A tyrosine on a helix lay at the centre of this binding site, with a strand running nearby. The target was a Vibrio acyl-CoA synthetase, possibly a single domain of it, and the binder was a nanobody (VHH). Every structure and binding effect described here was computed, and none was measured.

Target sequence: MKALITILCMFFAFTATAGERMVQNNKKLYSDTFASKEEAINAGFNMYDSLASANDNQLRWKLNPTGQSVVGHSMNVESAQVRVEEVPVSRGTVEYRAIVDVDFNYRVNEDGR

Starting nanobody: QVQLQESGGGLVQAGGSLRLSCTASGRTSRLNAMGWFRQAPGKEREFVATVLLLTDRTDYADSVKGRFTISRDNAKNTVYLQMNSLKPEDTAVYYCAAGRNIRGGRASYYDYWGQGTQVTVSS

The predicted pose of the binder on its target:
Amino acid sequence: MKALITILCMFFAFTATAGERMVQNNKKLYSDTFASKEEAINAGFNMYDSLASANDNQLRWKLNPTGQSVVGHSMNVESAQVRVEEVPVSRGTVEYRAIVDVDFNYRVNEDGR
Amino acid sequence: QVQLQESGGGLVQAGGSLRLSCTASGRTSRLNAMGWFRQAPGKEREFVATVLLLTDRTDYADSVKGRFTISRDNAKNTVYLQMNSLKPEDTAVYYCAAGRNIRGGRASYYDYWGQGTQVTVSS
Repeated sequence: MKALITILCMFFAFTATAGERMVQNNKKLYSDTFASKEEAINAGFNMYDSLASANDNQLRWKLNPTGQSVVGHSMNVESAQVRVEEVPVSRGTVEYRAIVDVDFNYRVNEDGR
Repeated sequence: QVQLQESGGGLVQAGGSLRLSCTASGRTSRLNAMGWFRQAPGKEREFVATVLLLTDRTDYADSVKGRFTISRDNAKNTVYLQMNSLKPEDTAVYYCAAGRNIRGGRASYYDYWGQGTQVTVSS
């Protein structure tokens, strides 16, 4: 194995993304609350499916990476998990909502302000 | 971590049907999607179908819509591809794929791959 190849792989990563860098992020998406757990589960499933089918503009809207110049068409959803939580709405009464916990990445421009 | 085993390939006449199976074993609890890709000689691997394991949402390549159906048996960690109205153009090695990414349609979204099963459709 030539040492030059190893060094090239390291420098290739830098040169292939000059002025861009990859950002790893997480966001939690919340449904409305519901009286039944089943309704909350269904809402969570619908949110999950919406992420799976979203185009790049829809992903940017839903995940809203604030304050960054996101490179077009670079957003990627790495995983998503659906869970349901109880939400106290008054003494002795709970409702339920879904949480979709999203891991995603994208590239950002650091130049060209 | 995850092993994928395909079966059901073979030789069939144009207009015929085949059913492919893929069973996942190992650490399958983190999988979010399973699907099928295919590769004809000299061509790039192309998307065929996917199913989201949590919601059963399916998606298909335009070239197979209406002819192929993906389904699953959750209790057996198995997905199926029912291929009807087969054409010579469907001849390829079919690969089962599985991944943690909920997005489908691109091979890079899948972490695990089977060894492939040959489907040959004669004129």

Residues are numbered sequentially along each chain, with no antibody numbering scheme. In the starting model, CDR2 rested on the target's helix: the binder's Leu52 met target Tyr48, and its Leu54 met target Phe45, Tyr48 and Val82. Binder Thr55 touched target Phe45 and hydrogen-bonded to target Asp49, which binder Arg57 also contacted. In CDR3, Ile102 sat among target Tyr48, Leu51, Ala52 and Val77. Its neighbour Asn101 hydrogen-bonded to the target's Asn76 and Val77 backbone, while binder Arg103 bonded to the backbone of target Ala54 and leaned on target Val77. This design was the first lead.

## Trial 1: positions 32 and 103

With p.Asn32Val + p.Arg103Ile, predicted affinity was lower than for the starting design. Asn32 in CDR1 had only grazed target Tyr48 and Ala80, whereas binder Arg103 had donated a hydrogen bond that an isoleucine side chain cannot supply. The variant could not be placed reliably, and the effects of the two edits could not be separated.

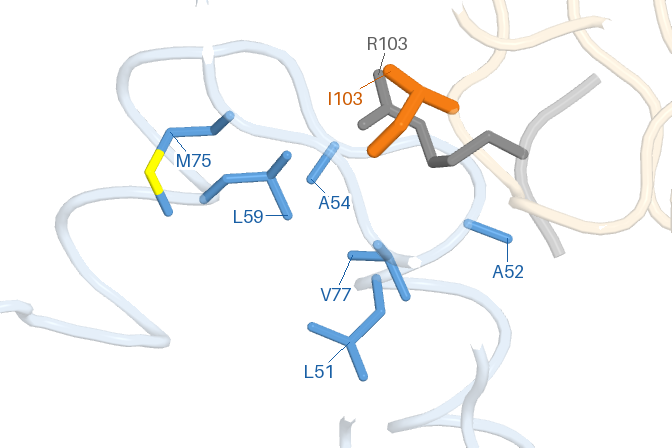
The p.Arg103Ile edit near target Ala54 and Val77, with the old side chain in gray, the new one in orange and target residues in blue. Each close-up shows one of several predicted models, with close polar atoms joined by dashes; the text goes by what most predictions agree on, which may be fewer bonds.

## Trial 2: position 32

The edit p.Asn32Lys was predicted to be damaging. It put a long, charged side chain where asparagine had brushed target Tyr48 and Ala80. Neither offers a countercharge, which may explain the result, but the model gave no trustworthy arrangement to check.

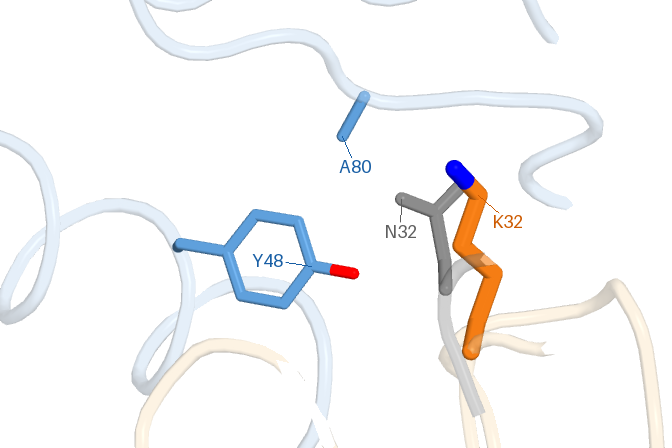
The p.Asn32Lys edit beside target Tyr48 and Ala80.

## Trial 3: position 101

In CDR3, p.Asn101Arg underperformed the current lead in silico. The short amide had hydrogen-bonded to the target's Asn76 and Val77 backbone. Arginine may have been unable to replace those bonds in this version of the loop, although its own contacts remained uncertain.

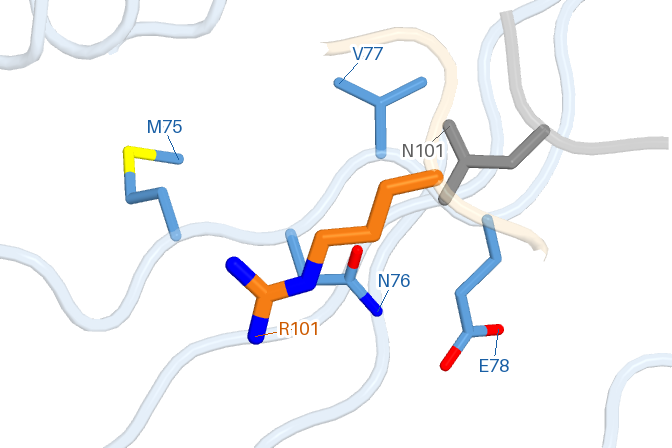
The p.Asn101Arg edit with target Asn76, Val77 and Glu78.

## Trial 4: position 52

After p.Leu52Trp, predicted binding was reduced. This CDR2 leucine had lain against target Tyr48, and the variant had no well-defined position on the target. The indole ring was perhaps too bulky for a space that leucine already filled.

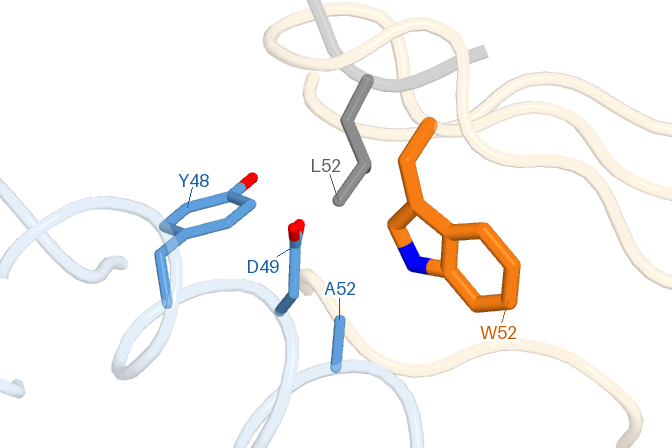
The p.Leu52Trp edit next to target Tyr48, Asp49 and Ala52.

## Trial 5: position 102

With p.Ile102Tyr, the modelled interface deteriorated. The binder's isoleucine had occupied the hydrophobic patch formed by target Tyr48, Leu51, Ala52 and Val77. A large ring with a polar tip plausibly fitted poorly between helix and strand, though no dependable complex emerged.

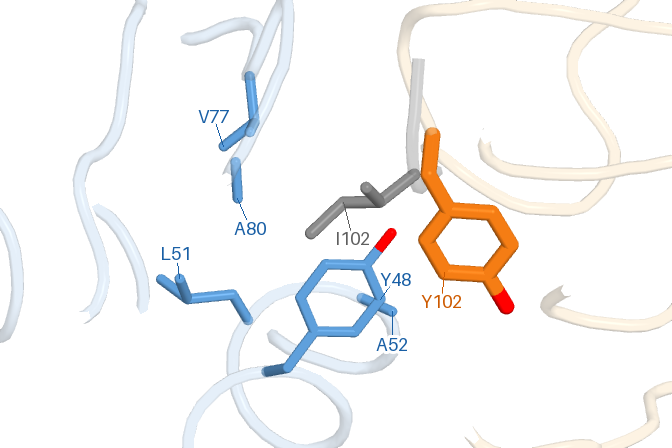
The p.Ile102Tyr variant laid onto the earlier design's pose, among target Tyr48, Leu51, Ala52 and Val77.

## Trial 6: position 32

The edit p.Asn32Gln improved predicted binding and was carried forward into the current lead. Where asparagine had hardly reached the target, glutamine hydrogen-bonded to its Tyr48 and to the backbone of its Ala80. The extra methylene probably brought the amide within range. Binder Arg103 also gained a bond to the backbone of target Leu51.

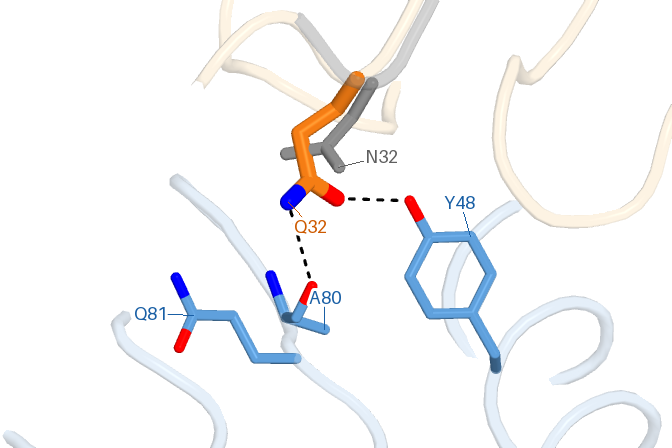
The p.Asn32Gln edit with target Tyr48, Ala80 and Gln81.

## Trial 7: positions 57 and 103

The pair p.Arg57Leu + p.Arg103Asp was predicted to be severely damaging. Binder Arg57 had contacted target Asp49, and binder Arg103 had bonded to the backbone of target Leu51, Ala52 and Ala54. Aspartate cannot donate hydrogen bonds to backbone carbonyls, making it a reasonable suspect, but the binding mode was unresolved and either edit could have contributed.

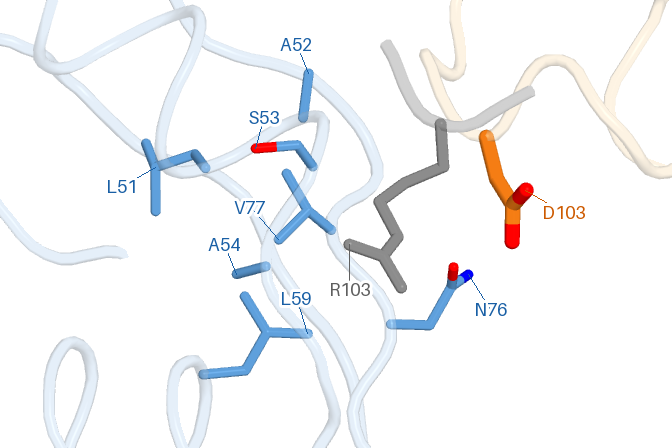
The p.Arg103Asp edit, superimposed on the earlier design's pose, near target Leu51, Ala52 and Ala54.

## Trial 8: position 102

For p.Ile102Pro, predicted affinity was much lower. Isoleucine's contacts with target Tyr48, Leu51, Ala52 and Val77 gave way to a complex that could not be modelled with confidence. Proline has less reach and restricts the backbone, and CDR3 as it then stood may have had no way to compensate.

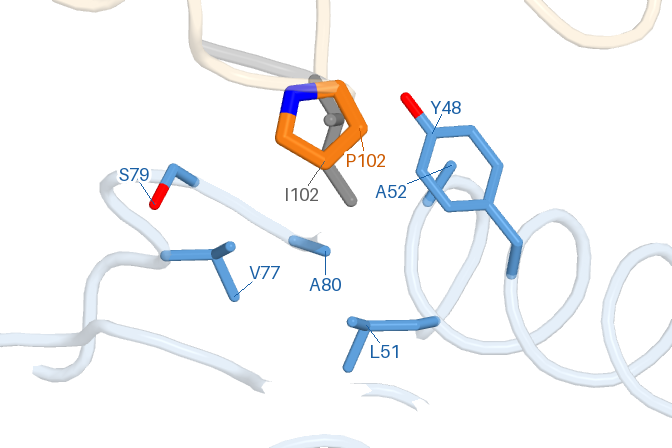
The p.Ile102Pro edit among target Tyr48, Leu51, Ala52 and Val77.

## Trial 9: positions 32 and 57

The variant p.Gln32Val + p.Arg57His outperformed the current lead in silico and replaced it. Binder Val32 gave up glutamine's hydrogen bonds and only skimmed target Tyr48, while binder His57 rested on target Asp49 as arginine had. These contacts did not explain the gain, and neither edit could be credited alone.

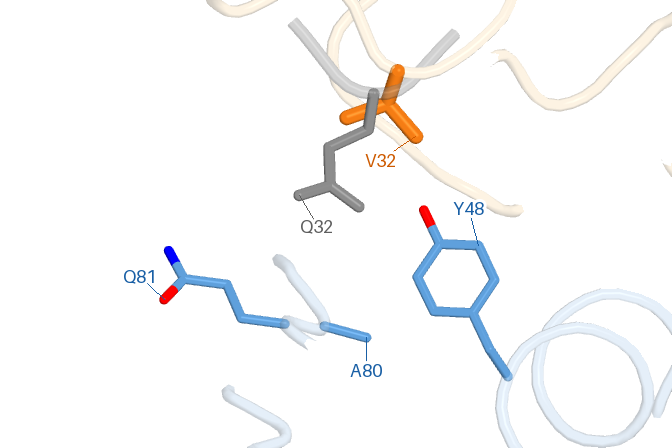
The p.Gln32Val edit beside target Tyr48, Ala80 and Gln81.

## Trial 10: positions 54 and 102

With p.Leu54Val + p.Ile102Thr, the modelled interface deteriorated sharply. Binder Leu54 had covered target Phe45, Tyr48 and Val82, and binder Ile102 had filled the patch between helix and strand. Shortening one and making the other polar may have weakened both hydrophobic contacts, but no reliable structure was obtained.

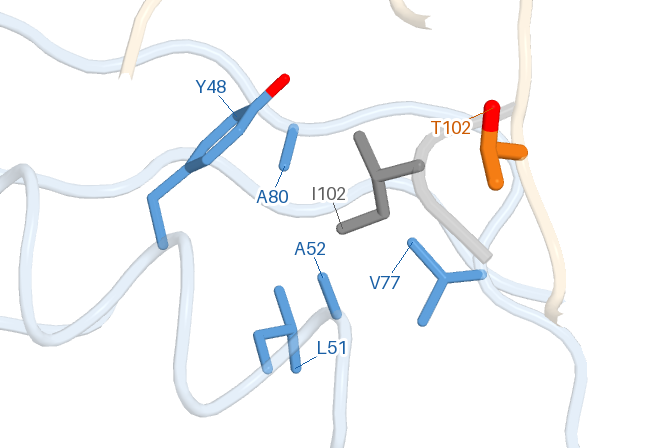
The p.Ile102Thr edit, overlaid on the earlier design's pose, with target Tyr48, Leu51, Ala52 and Val77.

## Trial 11: position 103

The edit p.Arg103Leu reduced predicted binding. Arginine's hydrogen bonds to the backbone of target Leu51 and Ala54 were exchanged for leucine contacts with target Leu59, Asn76 and Val77. Binder Leu52 also came to touch target Ala52. The added packing apparently did not make up for the lost bonds.

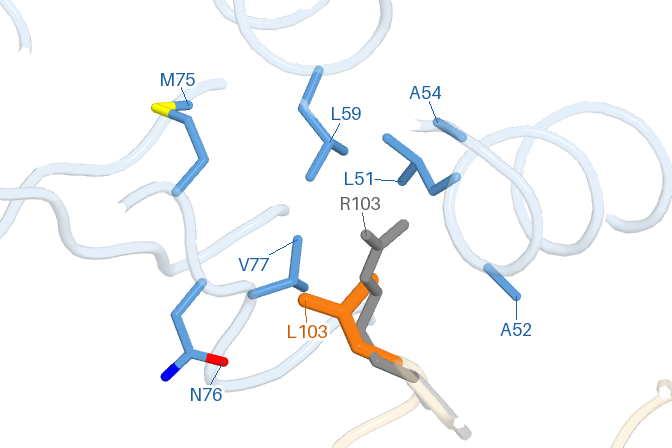
The p.Arg103Leu edit with target Leu51, Ala54, Leu59, Asn76 and Val77.

## Trial 12: position 52

In CDR2, p.Leu52Arg was predicted to be highly damaging. Leucine had offered a nonpolar surface to target Tyr48, and the arginine variant found no convincing placement. Together with the tryptophan result, this suggested that the position suited a modest aliphatic side chain, with burial of a charge a possible further cost.

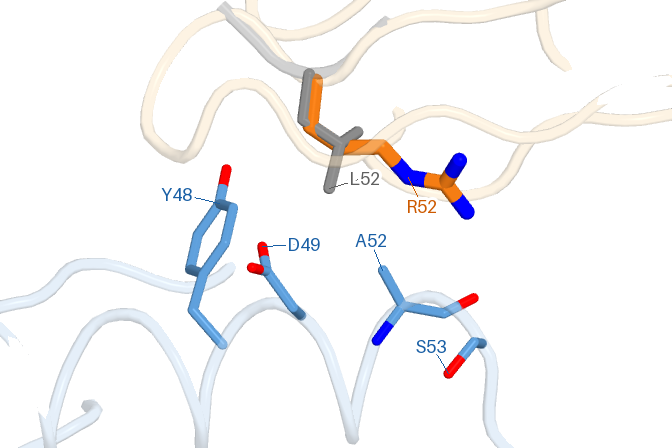
The p.Leu52Arg variant laid onto the earlier design's pose, near target Tyr48, Asp49 and Ala52.

## Trial 13: position 53

With p.Leu53Trp, predicted affinity was far lower. Binder Leu53 had made no consistent contact with the target, and the variant's position was uncertain, so contacts offered no explanation. A bulky ring might have disturbed the CDR2 shape that presented the leucines on either side.

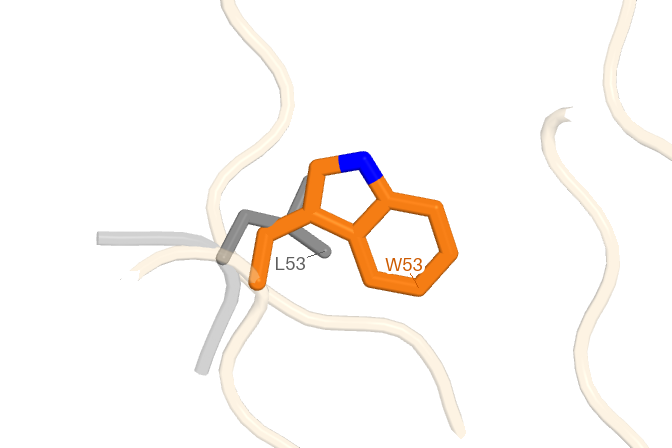
The p.Leu53Trp edit, with no target residue close enough to be drawn.

## Trial 14: positions 54 and 103

The combination p.Leu54Val + p.Arg103Lys underperformed in silico by a wide margin. Valine may have fallen short of leucine's partners, target Phe45, Tyr48 and Val82. Lysine kept the charge but lacked the broad guanidinium group suited to bridging the backbone of target Leu51 and Ala54. With paired edits and no secure model, both explanations remained inferences.

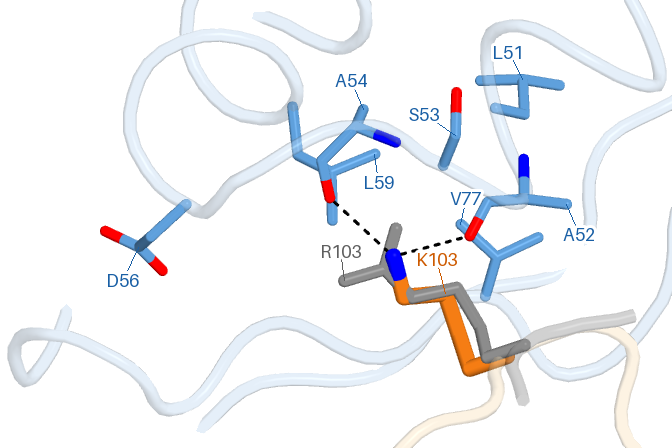
The p.Arg103Lys edit near target Leu51, Ala54 and Asp56.

## Trial 15: positions 102 and 104

With p.Ile102Pro + p.Gly104Ile, the modelled interface improved, and this variant became the current lead. Binder Pro102 kept target Tyr48 and Val77 but traded the helix's Leu51 and Ala52 for the strand's Ser79 and Ala80. Where glycine had made no lasting contact, binder Ile104 lay against target Ala52 and Ser53 and formed a backbone-to-backbone hydrogen bond with that alanine.

Elsewhere, binder Leu52 reached target Ala52, binder Asn101 bonded to the backbone of target Val77, and binder Arg106 formed a salt bridge with target Asp56. Proline alone had fared very poorly in trial 8, so isoleucine may have restored the hold on the helix that proline gave up. The leads in those trials also differed at binder positions 32 and 57.

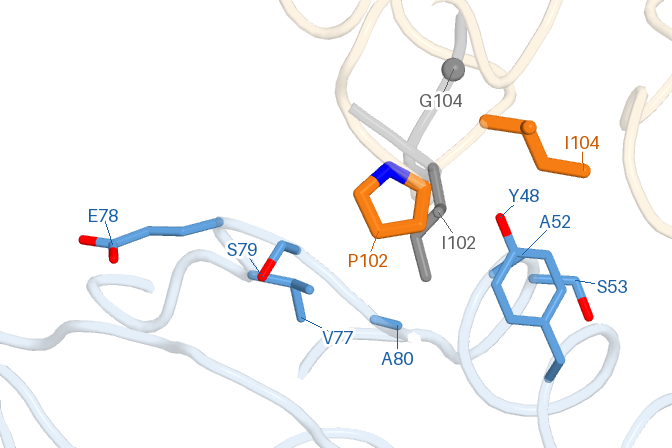
The p.Ile102Pro + p.Gly104Ile edits with target Tyr48, Ala52, Ser53, Val77, Ser79 and Ala80.

## Trial 16: position 101

For p.Asn101Arg, predicted affinity was higher, and the edit joined the current lead. Asparagine's bond to the backbone of target Val77 was replaced by arginine lying against target Glu78, while binder Arg103 stopped packing against target Ala52. Opposite charges may have helped, although no salt bridge was seen. The same edit had lost in trial 3, so its value probably depended on the intervening changes, perhaps those in CDR3.

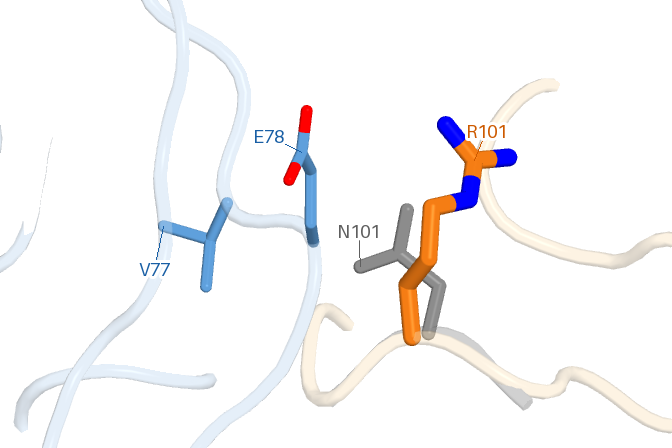
The p.Asn101Arg edit beside target Val77 and Glu78.

## Trial 17: position 102

After p.Pro102Met, predicted binding was greatly reduced. Methionine kept proline's partners and added target Leu51 and Ala52, but binder Arg101 lost target Glu78. Binder Arg103 lost its bonds to the backbone of target Leu51 and Ala52, instead touching target Leu59 and forming a salt bridge with target Asp56. The longer side chain seemed to gain contacts at its neighbours' expense.

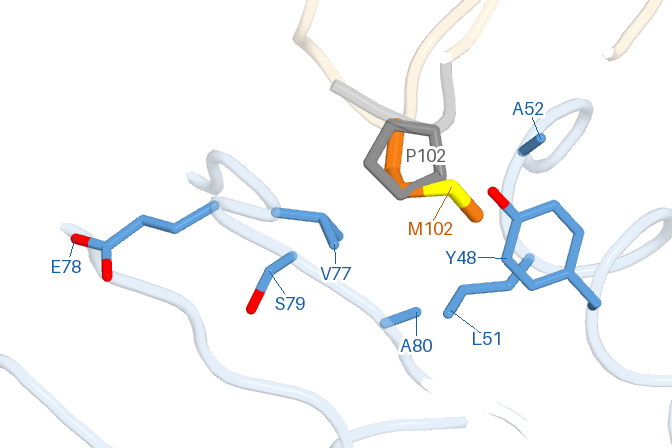
The p.Pro102Met edit among target Tyr48, Leu51, Ala52, Val77 and Glu78.

## Trial 18: position 103

The edit p.Arg103Leu was predicted to be damaging. Leucine retained the contact with target Val77 but lost the hydrogen bonds to the backbone of target Leu51, Ala52 and Ala54. A new bond from binder Arg101 to target Asn76 apparently did not compensate. As in trial 11, the result suggested that this position called for hydrogen-bond donors.

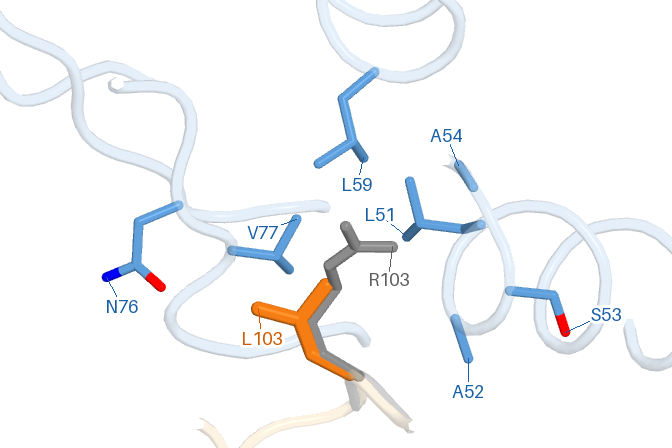
The p.Arg103Leu edit with target Leu51, Ala52, Ala54 and Val77.

## Trial 19: positions 55 and 100

With p.Thr55Gln + p.Arg100Lys, the modelled interface deteriorated substantially. Binder Gln55 still touched target Phe45 and Tyr48 and hydrogen-bonded to target Asp49, but no longer packed against that aspartate. Binder Leu54 lost target Val82, and binder His57 gained a bond to target Asp49. Lys100 in CDR3, like the arginine before it, only brushed target Glu78. The longer glutamine may have shifted CDR2, though neither edit was tested alone.

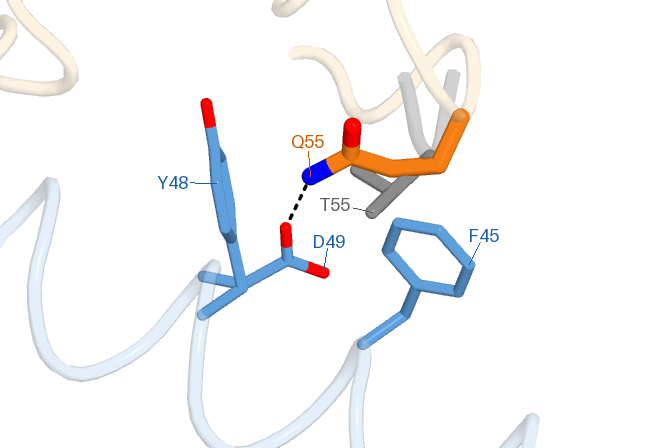
The p.Thr55Gln edit next to target Phe45, Tyr48 and Asp49.

## The final design

The best design was the lead from trial 16, which carried p.Asn32Val + p.Arg57His + p.Asn101Arg + p.Ile102Pro + p.Gly104Ile relative to the start. It far outperformed the starting nanobody in silico, and its interface was predicted with confidence.

Final nanobody: QVQLQESGGGLVQAGGSLRLSCTASGRTSRLVAMGWFRQAPGKEREFVATVLLLTDHTDYADSVKGRFTISRDNAKNTVYLQMNSLKPEDTAVYYCAAGRRPRIGRASYYDYWGQGTQVTVSS

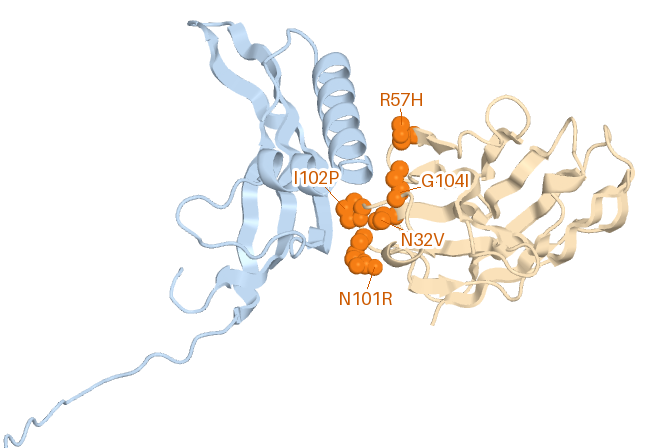
The whole final complex, with the target in pale blue, the binder in pale orange and the side chains that differ from the start as orange spheres.

## What the target wants from a binder

The predictions favored compact nonpolar side chains around target Tyr48. In CDR2, that meant Leu52 and Leu54, supported by Thr55 hydrogen-bonding to target Asp49 and His57 resting on the same residue. In CDR3, they favored Arg103 as a donor to the backbone of target Leu51, Ala52 and Ala54. Binder Pro102 against the strand was favored only when it arrived with Ile104 against the helix, and binder Arg101 beside target Glu78 only in that later loop. Hydrogen bonds from binder position 32 appeared useful early but were dispensable in the final design.

The predictions argued against tryptophan or arginine at binder position 52, tryptophan at 53, lysine at 32, tyrosine or methionine at 102, and giving up arginine at 103. Valine at 54, glutamine at 55, lysine at 100 and threonine at 102 were also suspect, although each was tried only alongside another edit. Extra packing was not favored when it cost the binder its hydrogen bonds from Arg103 to the target's backbone.